# Designing a minibinder for a YCII-related protein

An arginine projects from a helix of the target, a YCII-related domain-containing protein from Saccharomonospora piscinae, and meets two acidic side chains and a tyrosine on a 92-residue minibinder. All structures here are modelled, and every verdict on binding is a prediction drawn from them.

Target: MLIMRGISELVEALSTQQRDDIVAGHGRFTEAMKRTGEFVSTHALADTDDSTVVSVSDGDTAVRRGPFHPSEVSMGGYYIVDCADRDRAHAVAAMIPDARLDGVGIEVRPIVYSDAAN

Starting binder: MSEIERLKKRASELAKRFYEELEAGDITDEEAGDYLDALAAYARGLRELYAESGPGGSKEKLKEWLERAFKDAIEEAEDPDIVERLYSIIEN

That arginine is target Arg35. The site extends through Thr36 and Gly37 to a loop bearing Asp82, Ala84 and Asp85, followed by Asp87 and Arg88. The binder faces it with two helices. Each design makes swaps in the current lead, initially the starting binder.

## Design 1: D37N, E48R

In the binder's second helix, Asp37 grazes target Arg88, and Glu48 lies near the like-charged target Asp85. The resulting binder is predicted to be looser than the current lead. Asn37 still grazes Arg88 and Arg48 pairs with Asp85, but binder Arg44 loses that salt bridge, suggesting the arginines compete.

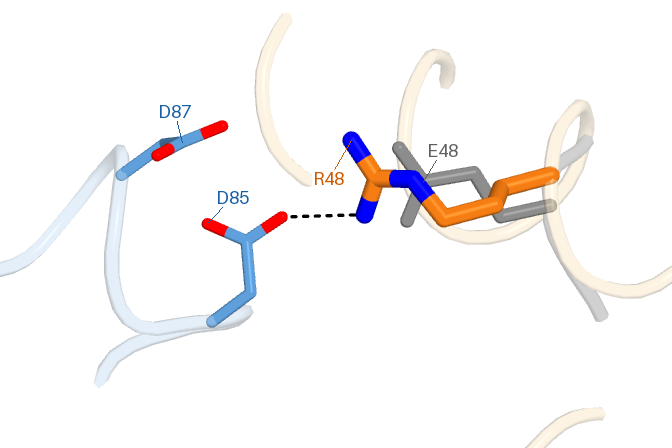
E48R beside target Asp85 and Asp87, with the old side chain gray, the new one orange and target residues blue. Here and below, any dashes link polar atoms that lie close in one sampled model; some don't hold up in repeat predictions, and the text doesn't count them.

## Design 2: E31R, A38R

Also in the second helix, Glu31 forms a salt bridge with target Arg35, and Ala38 rests on target Thr36. With both swaps, predicted binding is much weaker. No reliable pose emerges; charge repulsion and crowding are plausible causes.

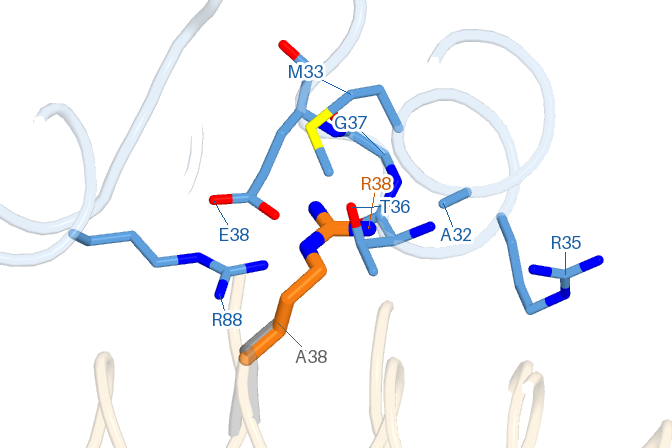
A38R overlaid on the earlier pose, near target Thr36 and Glu38.

## Design 3: L7Q, L14F, D34S

The first helix's Leu7 and Leu14 lie against target Ala84 and Thr36, respectively, while binder Asp34 pairs with target Arg35. Predicted binding compares very poorly with the current lead's. The placement is uncertain, perhaps because two nonpolar contacts and a salt bridge are disturbed together.

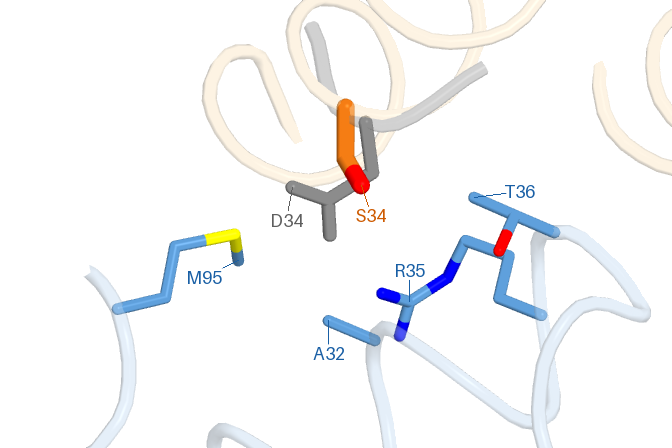
D34S overlaid on the earlier pose, near target Ala32 and Arg35.

## Design 4: R17E, Y35H, G45A

Binder Arg17 hydrogen-bonds to target Arg35's backbone, Tyr35 leans on that same arginine, and Gly45 skims target Asp85. These swaps are expected to hinder binding greatly. The model settles on no trustworthy pose, though glutamate could not replace arginine as a hydrogen-bond donor.

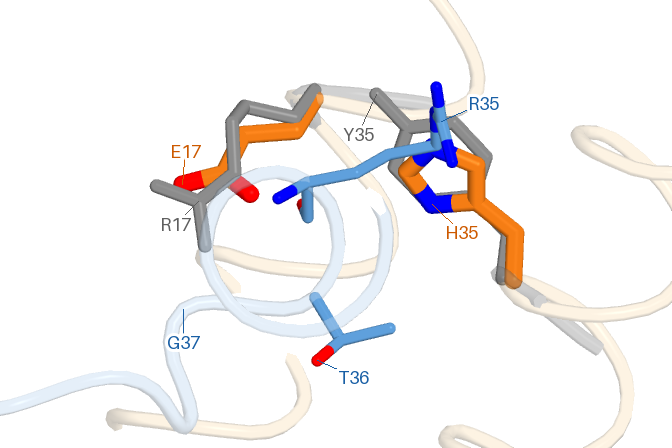
R17E and Y35H overlaid on the earlier pose, near target Arg35 and Thr36.

## Design 5: E31W, A41Y, R44Y

Binder Glu31 and Arg44 pair with target Arg35 and Asp85, respectively, and Ala41 touches target Arg88. In the model, this design appears to bind far less tightly. Its pose is doubtful, possibly because bulky rings replace two charged partners and a small side chain.

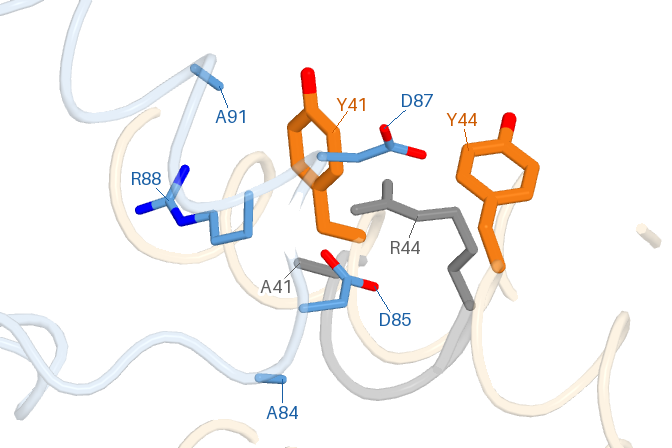
A41Y and R44Y near target Asp85, Asp87 and Arg88.

## Design 6: A38S, A41P

These second-helix alanines sit against target Thr36 and Arg88. The result is a much looser predicted binder, with no dependable pose. Proline lacks the backbone hydrogen a helix needs, making it the likelier culprit.

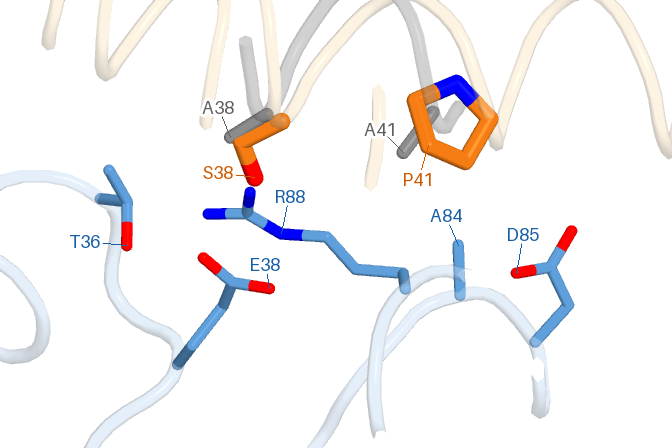
A38S and A41P near target Thr36 and Arg88.

## Design 7: R17Y, Y42N

Binder Arg17 reaches target Arg35's backbone, while Tyr42 covers target Ala84. With these swaps, computed binding is far weaker. The arrangement is unresolved, but a small, polar asparagine would probably cover Ala84 poorly.

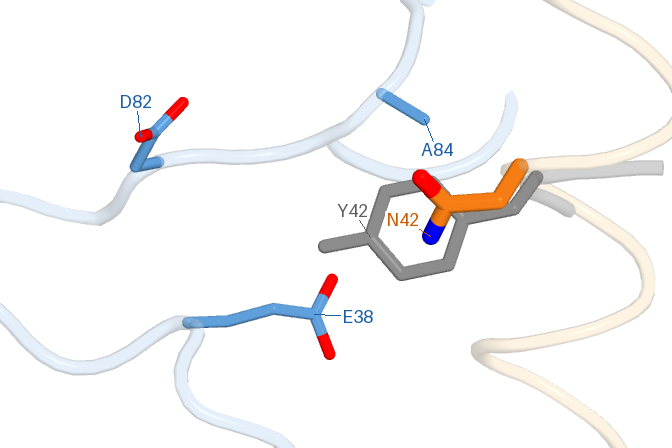
Y42N near target Glu38, Asp82 and Ala84.

## Design 8: L7I, E31L, A41I

Binder Leu7, Glu31 and Ala41 meet target Ala84, Arg35 and Arg88, respectively. Against the current lead, the prediction is much worse. No convincing pose forms; the lost charge or the branched isoleucines could be responsible.

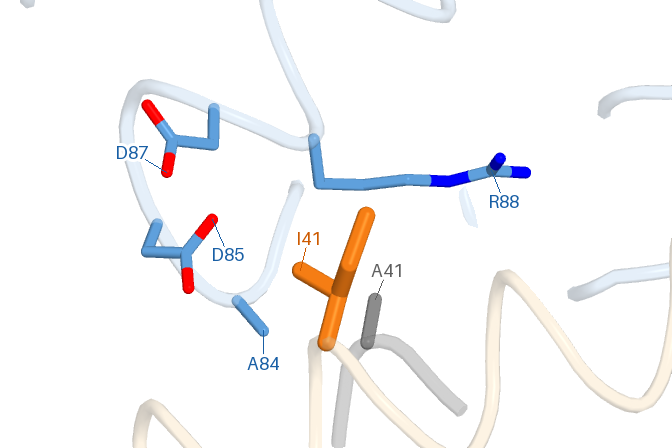
A41I near target Asp85 and Arg88.

## Design 9: E3L, L7M

Early in the binder's first helix, Glu3 brushes target Ala84 and Leu7 packs against it. The pair is predicted to impair binding severely. The pose is unreliable, and the contacts do not explain so large a loss.

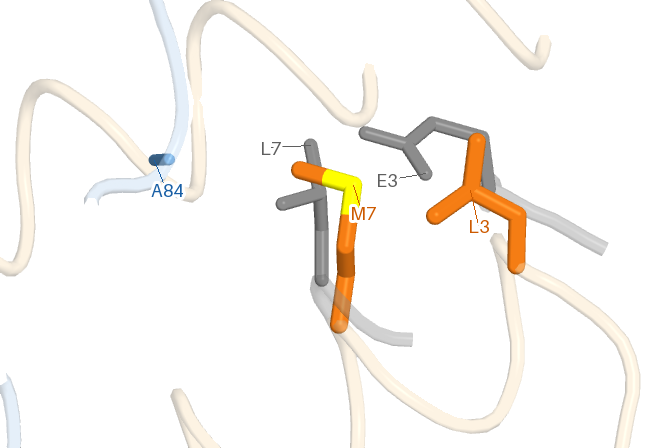
L7M and E3L beside target Ala84.

## Design 10: R6V, R17Q, Y42V

Binder Arg6 pairs with target Asp82, Arg17 bonds to target Arg35's backbone, and Tyr42 contacts target Ala84. The modelled binder appears to hold far less tightly and has no clear placement. All three replacements are shorter and may fail to reach their partners.

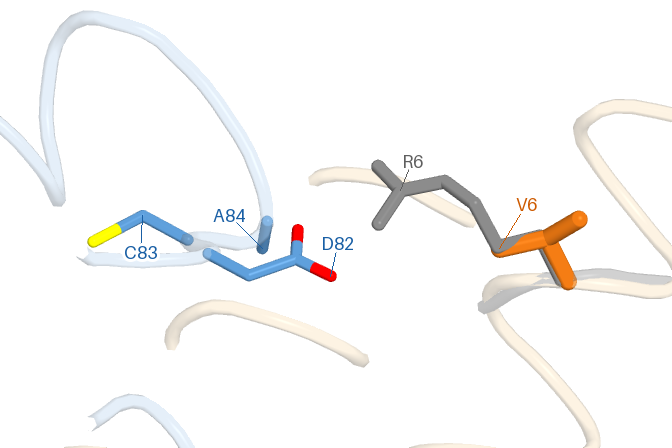
R6V overlaid on the earlier pose, near target Asp82.

## Design 11: R6Y, A38N

Binder Arg6 forms a salt bridge with target Asp82, and Ala38 nestles against target Thr36. This combination gives a far looser binder in the prediction. Without a credible pose, neither the lost charge nor crowding by asparagine can be singled out.

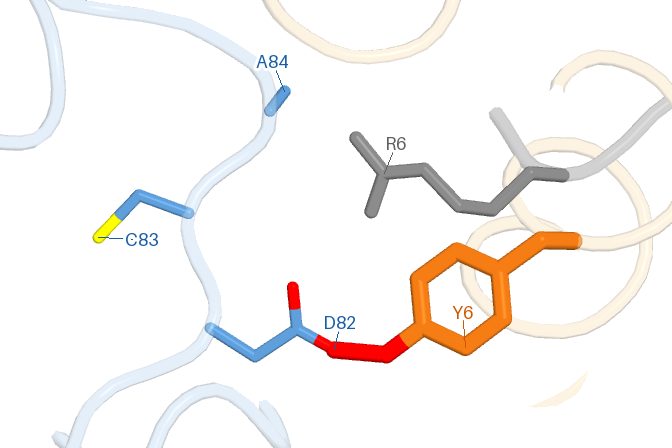
R6Y near target Asp82, Cys83 and Ala84.

## Design 12: K16E, G45A

Binder Lys16 has no lasting target contact, and Gly45 only skims target Asp85. With both swaps, predicted binding is stronger, and this becomes the current lead. Glu16 also lacks steady contact, while Ala45 packs against target Ala84 and Asp85. Its methyl may fill a gap and steady the helix, although neither swap is tested alone. Design 4's loss now seems to lie with its other swaps.

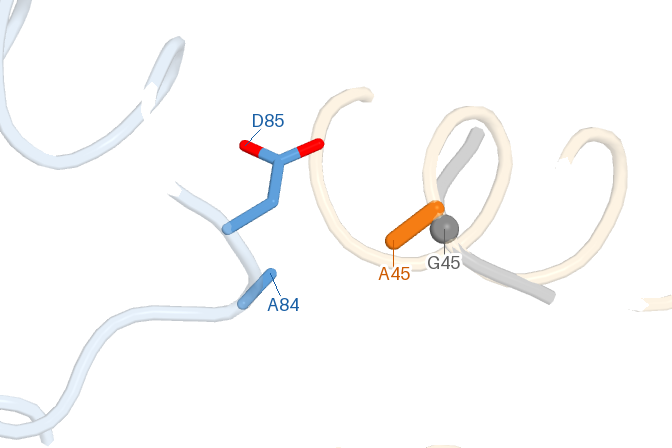
G45A beside target Ala84 and Asp85.

## Design 13: L7Q, E21S, A45F

Binder Leu7 and Ala45 both touch target Ala84, while Glu21 has no steady partner. Computed binding falls far below the current lead's, and the pose is uncertain. Phenylalanine may overfill the space that suits a methyl, and glutamine weakens a nonpolar patch.

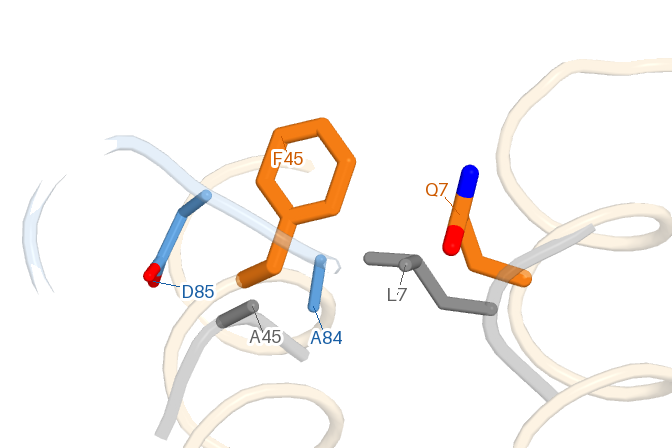
A45F and L7Q near target Ala84 and Asp85.

## Design 14: L14Y, R17Y, R44H

Binder Leu14 rests on target Thr36, Arg17 bonds to the backbone of target Arg35 and Thr36, and Arg44 pairs with target Asp85. The swaps are expected to hurt binding badly. No firm pose results; rigid rings may be unable to imitate the arginines' reach.

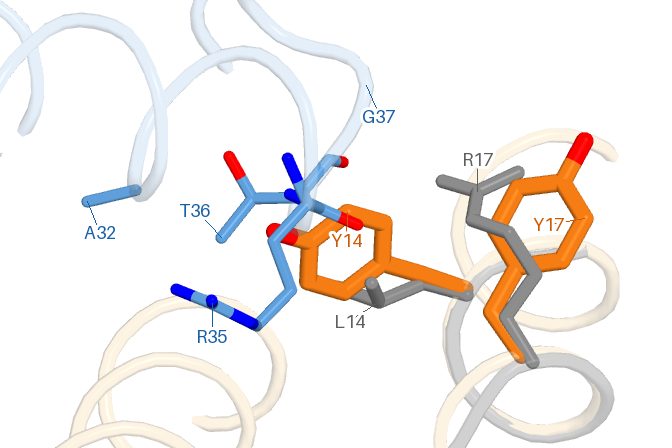
R17Y and L14Y overlaid on the earlier pose, near target Arg35 and Thr36.

## Design 15: R10H, A38S

Binder Arg10 bonds to target Gly37's backbone and pairs with target Asp82, while Ala38 meets target Thr36. The binder appears to bind less tightly in the model. Ser38 keeps its packing and adds a hydrogen bond to target Glu38, but His10 merely grazes Asp82. Losing both arginine interactions probably outweighs that gain. Binder Glu31 also approaches the target's own Glu31, a like charge.

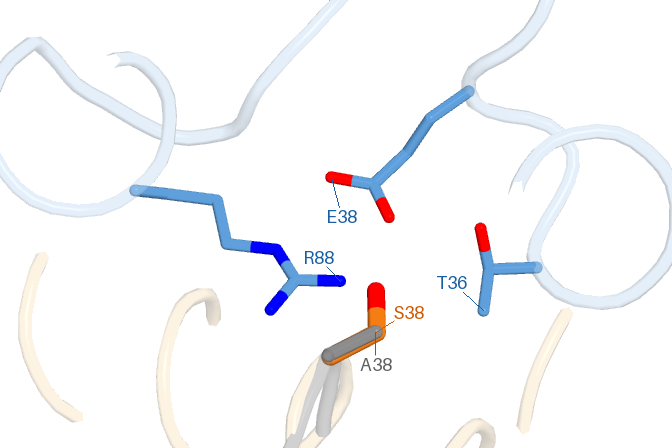
A38S near target Thr36, Glu38 and Arg88.

## Design 16: E3R, R6Y, D29E

Binder Glu3 brushes target Ala84, Arg6 pairs with target Asp82, and Asp29 lacks a steady partner. The resulting binder is predicted to be tighter and becomes the current lead. Arg3 hydrogen-bonds to Ala84's backbone, Tyr6 hydrogen-bonds to Asp82, and Glu29 makes no lasting contact. A donor replacing an acid near this acidic loop may explain the gain, though no swap is isolated. Tyr6's fit here points suspicion at A38N in design 11.

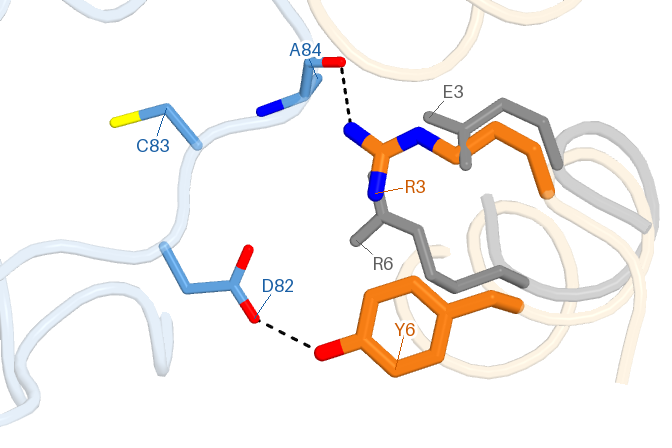
R6Y and E3R beside target Asp82 and Ala84.

## Design 17: R10S, Y35H, E48R

Binder Arg10 bonds to target Gly37's backbone, Tyr35 leans on target Arg35, and Glu48 lies near target Asp85. With these swaps, predicted binding is much weaker. His35 retains its packing, but Ser10 loses steady contact. Arg48 pairs with target Asp85 and Asp87 while binder Arg44 loses its bridge to Asp87, so the new bridges probably compensate little.

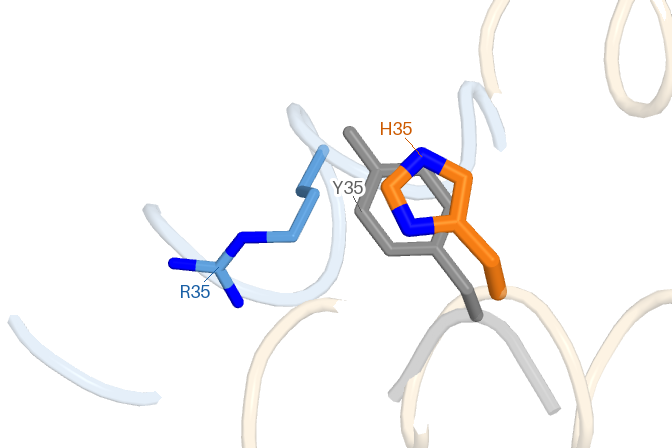
Y35H beside target Arg35.

## Design 18: D34Q, E48H

Binder Asp34 pairs with target Arg35, and Glu48 remains near target Asp85. Predicted binding is about the same, so the current lead stays. Gln34 hydrogen-bonds to Arg35 and touches target Ala32, while His48 has no steady contact. Relieved repulsion may offset the lost salt bridge, or both changes may matter little.

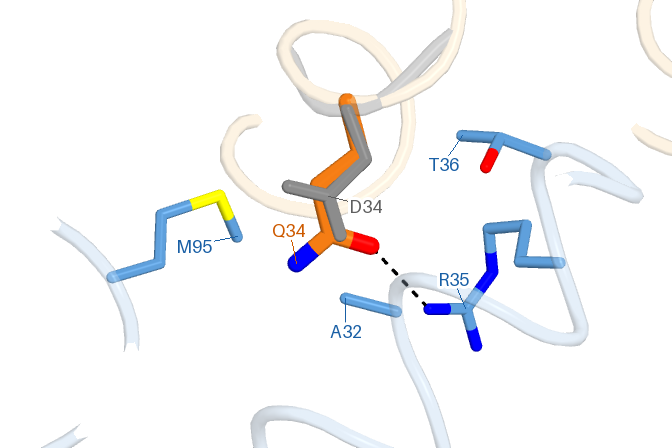
D34Q near target Ala32 and Arg35.

## Design 19: Y35H, A38V, R44M

Binder Tyr35 and Ala38 pack against target Arg35 and Thr36, respectively, and Arg44 pairs with target Asp85 and Asp87. The swaps are predicted to hinder binding greatly, leaving no reliable pose. Methionine cannot form salt bridges, and valine may crowd Thr36.

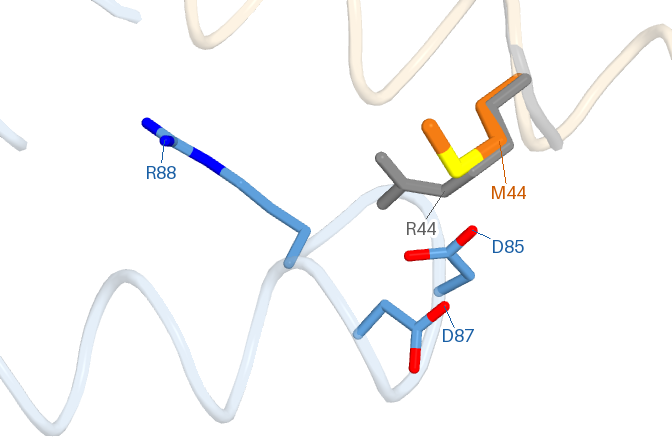
R44M overlaid on the earlier pose, near target Asp85 and Asp87.

## What the target wants

Design 16 is the best overall, carrying E3R, R6Y, K16E, D29E and G45A. Its interface is modelled with confidence, and its predicted binding far exceeds the starting binder's.

Final binder: MSRIEYLKKRASELAERFYEELEAGDITEEEAGDYLDALAAYARALRELYAESGPGGSKEKLKEWLERAFKDAIEEAEDPDIVERLYSIIEN

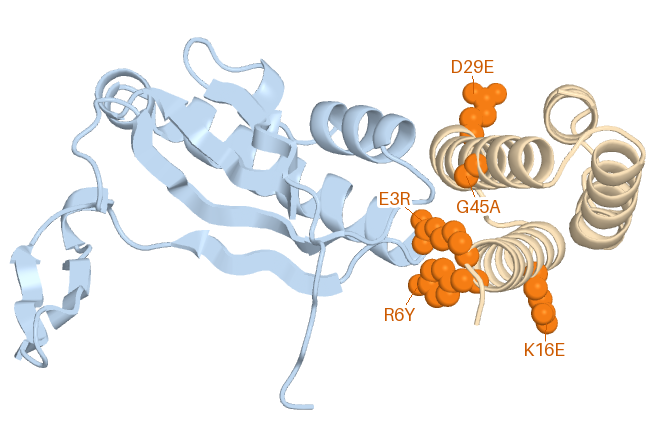
The final complex, with the target pale blue, the binder pale orange and side chains changed from the start as orange spheres.

Because swaps come in groups, preferences at single positions are inferences. The predictions favor arginines at binder positions 3, 10 and 17 to reach the target's backbone, a hydrogen-bond donor at 6 for target Asp82, and Arg44 for target Asp85 and Asp87. Around target Arg35, they favor binder Glu31, Tyr35 and either aspartate or glutamine at 34.

For packing, they favor binder Leu7 and Tyr42 against target Ala84, Leu14 against target Thr36, and small side chains at binder positions 38, 41 and 45. They discourage bulk at those three positions, proline within the helix, shortening Arg10, and a second arginine at 48 competing with Arg44.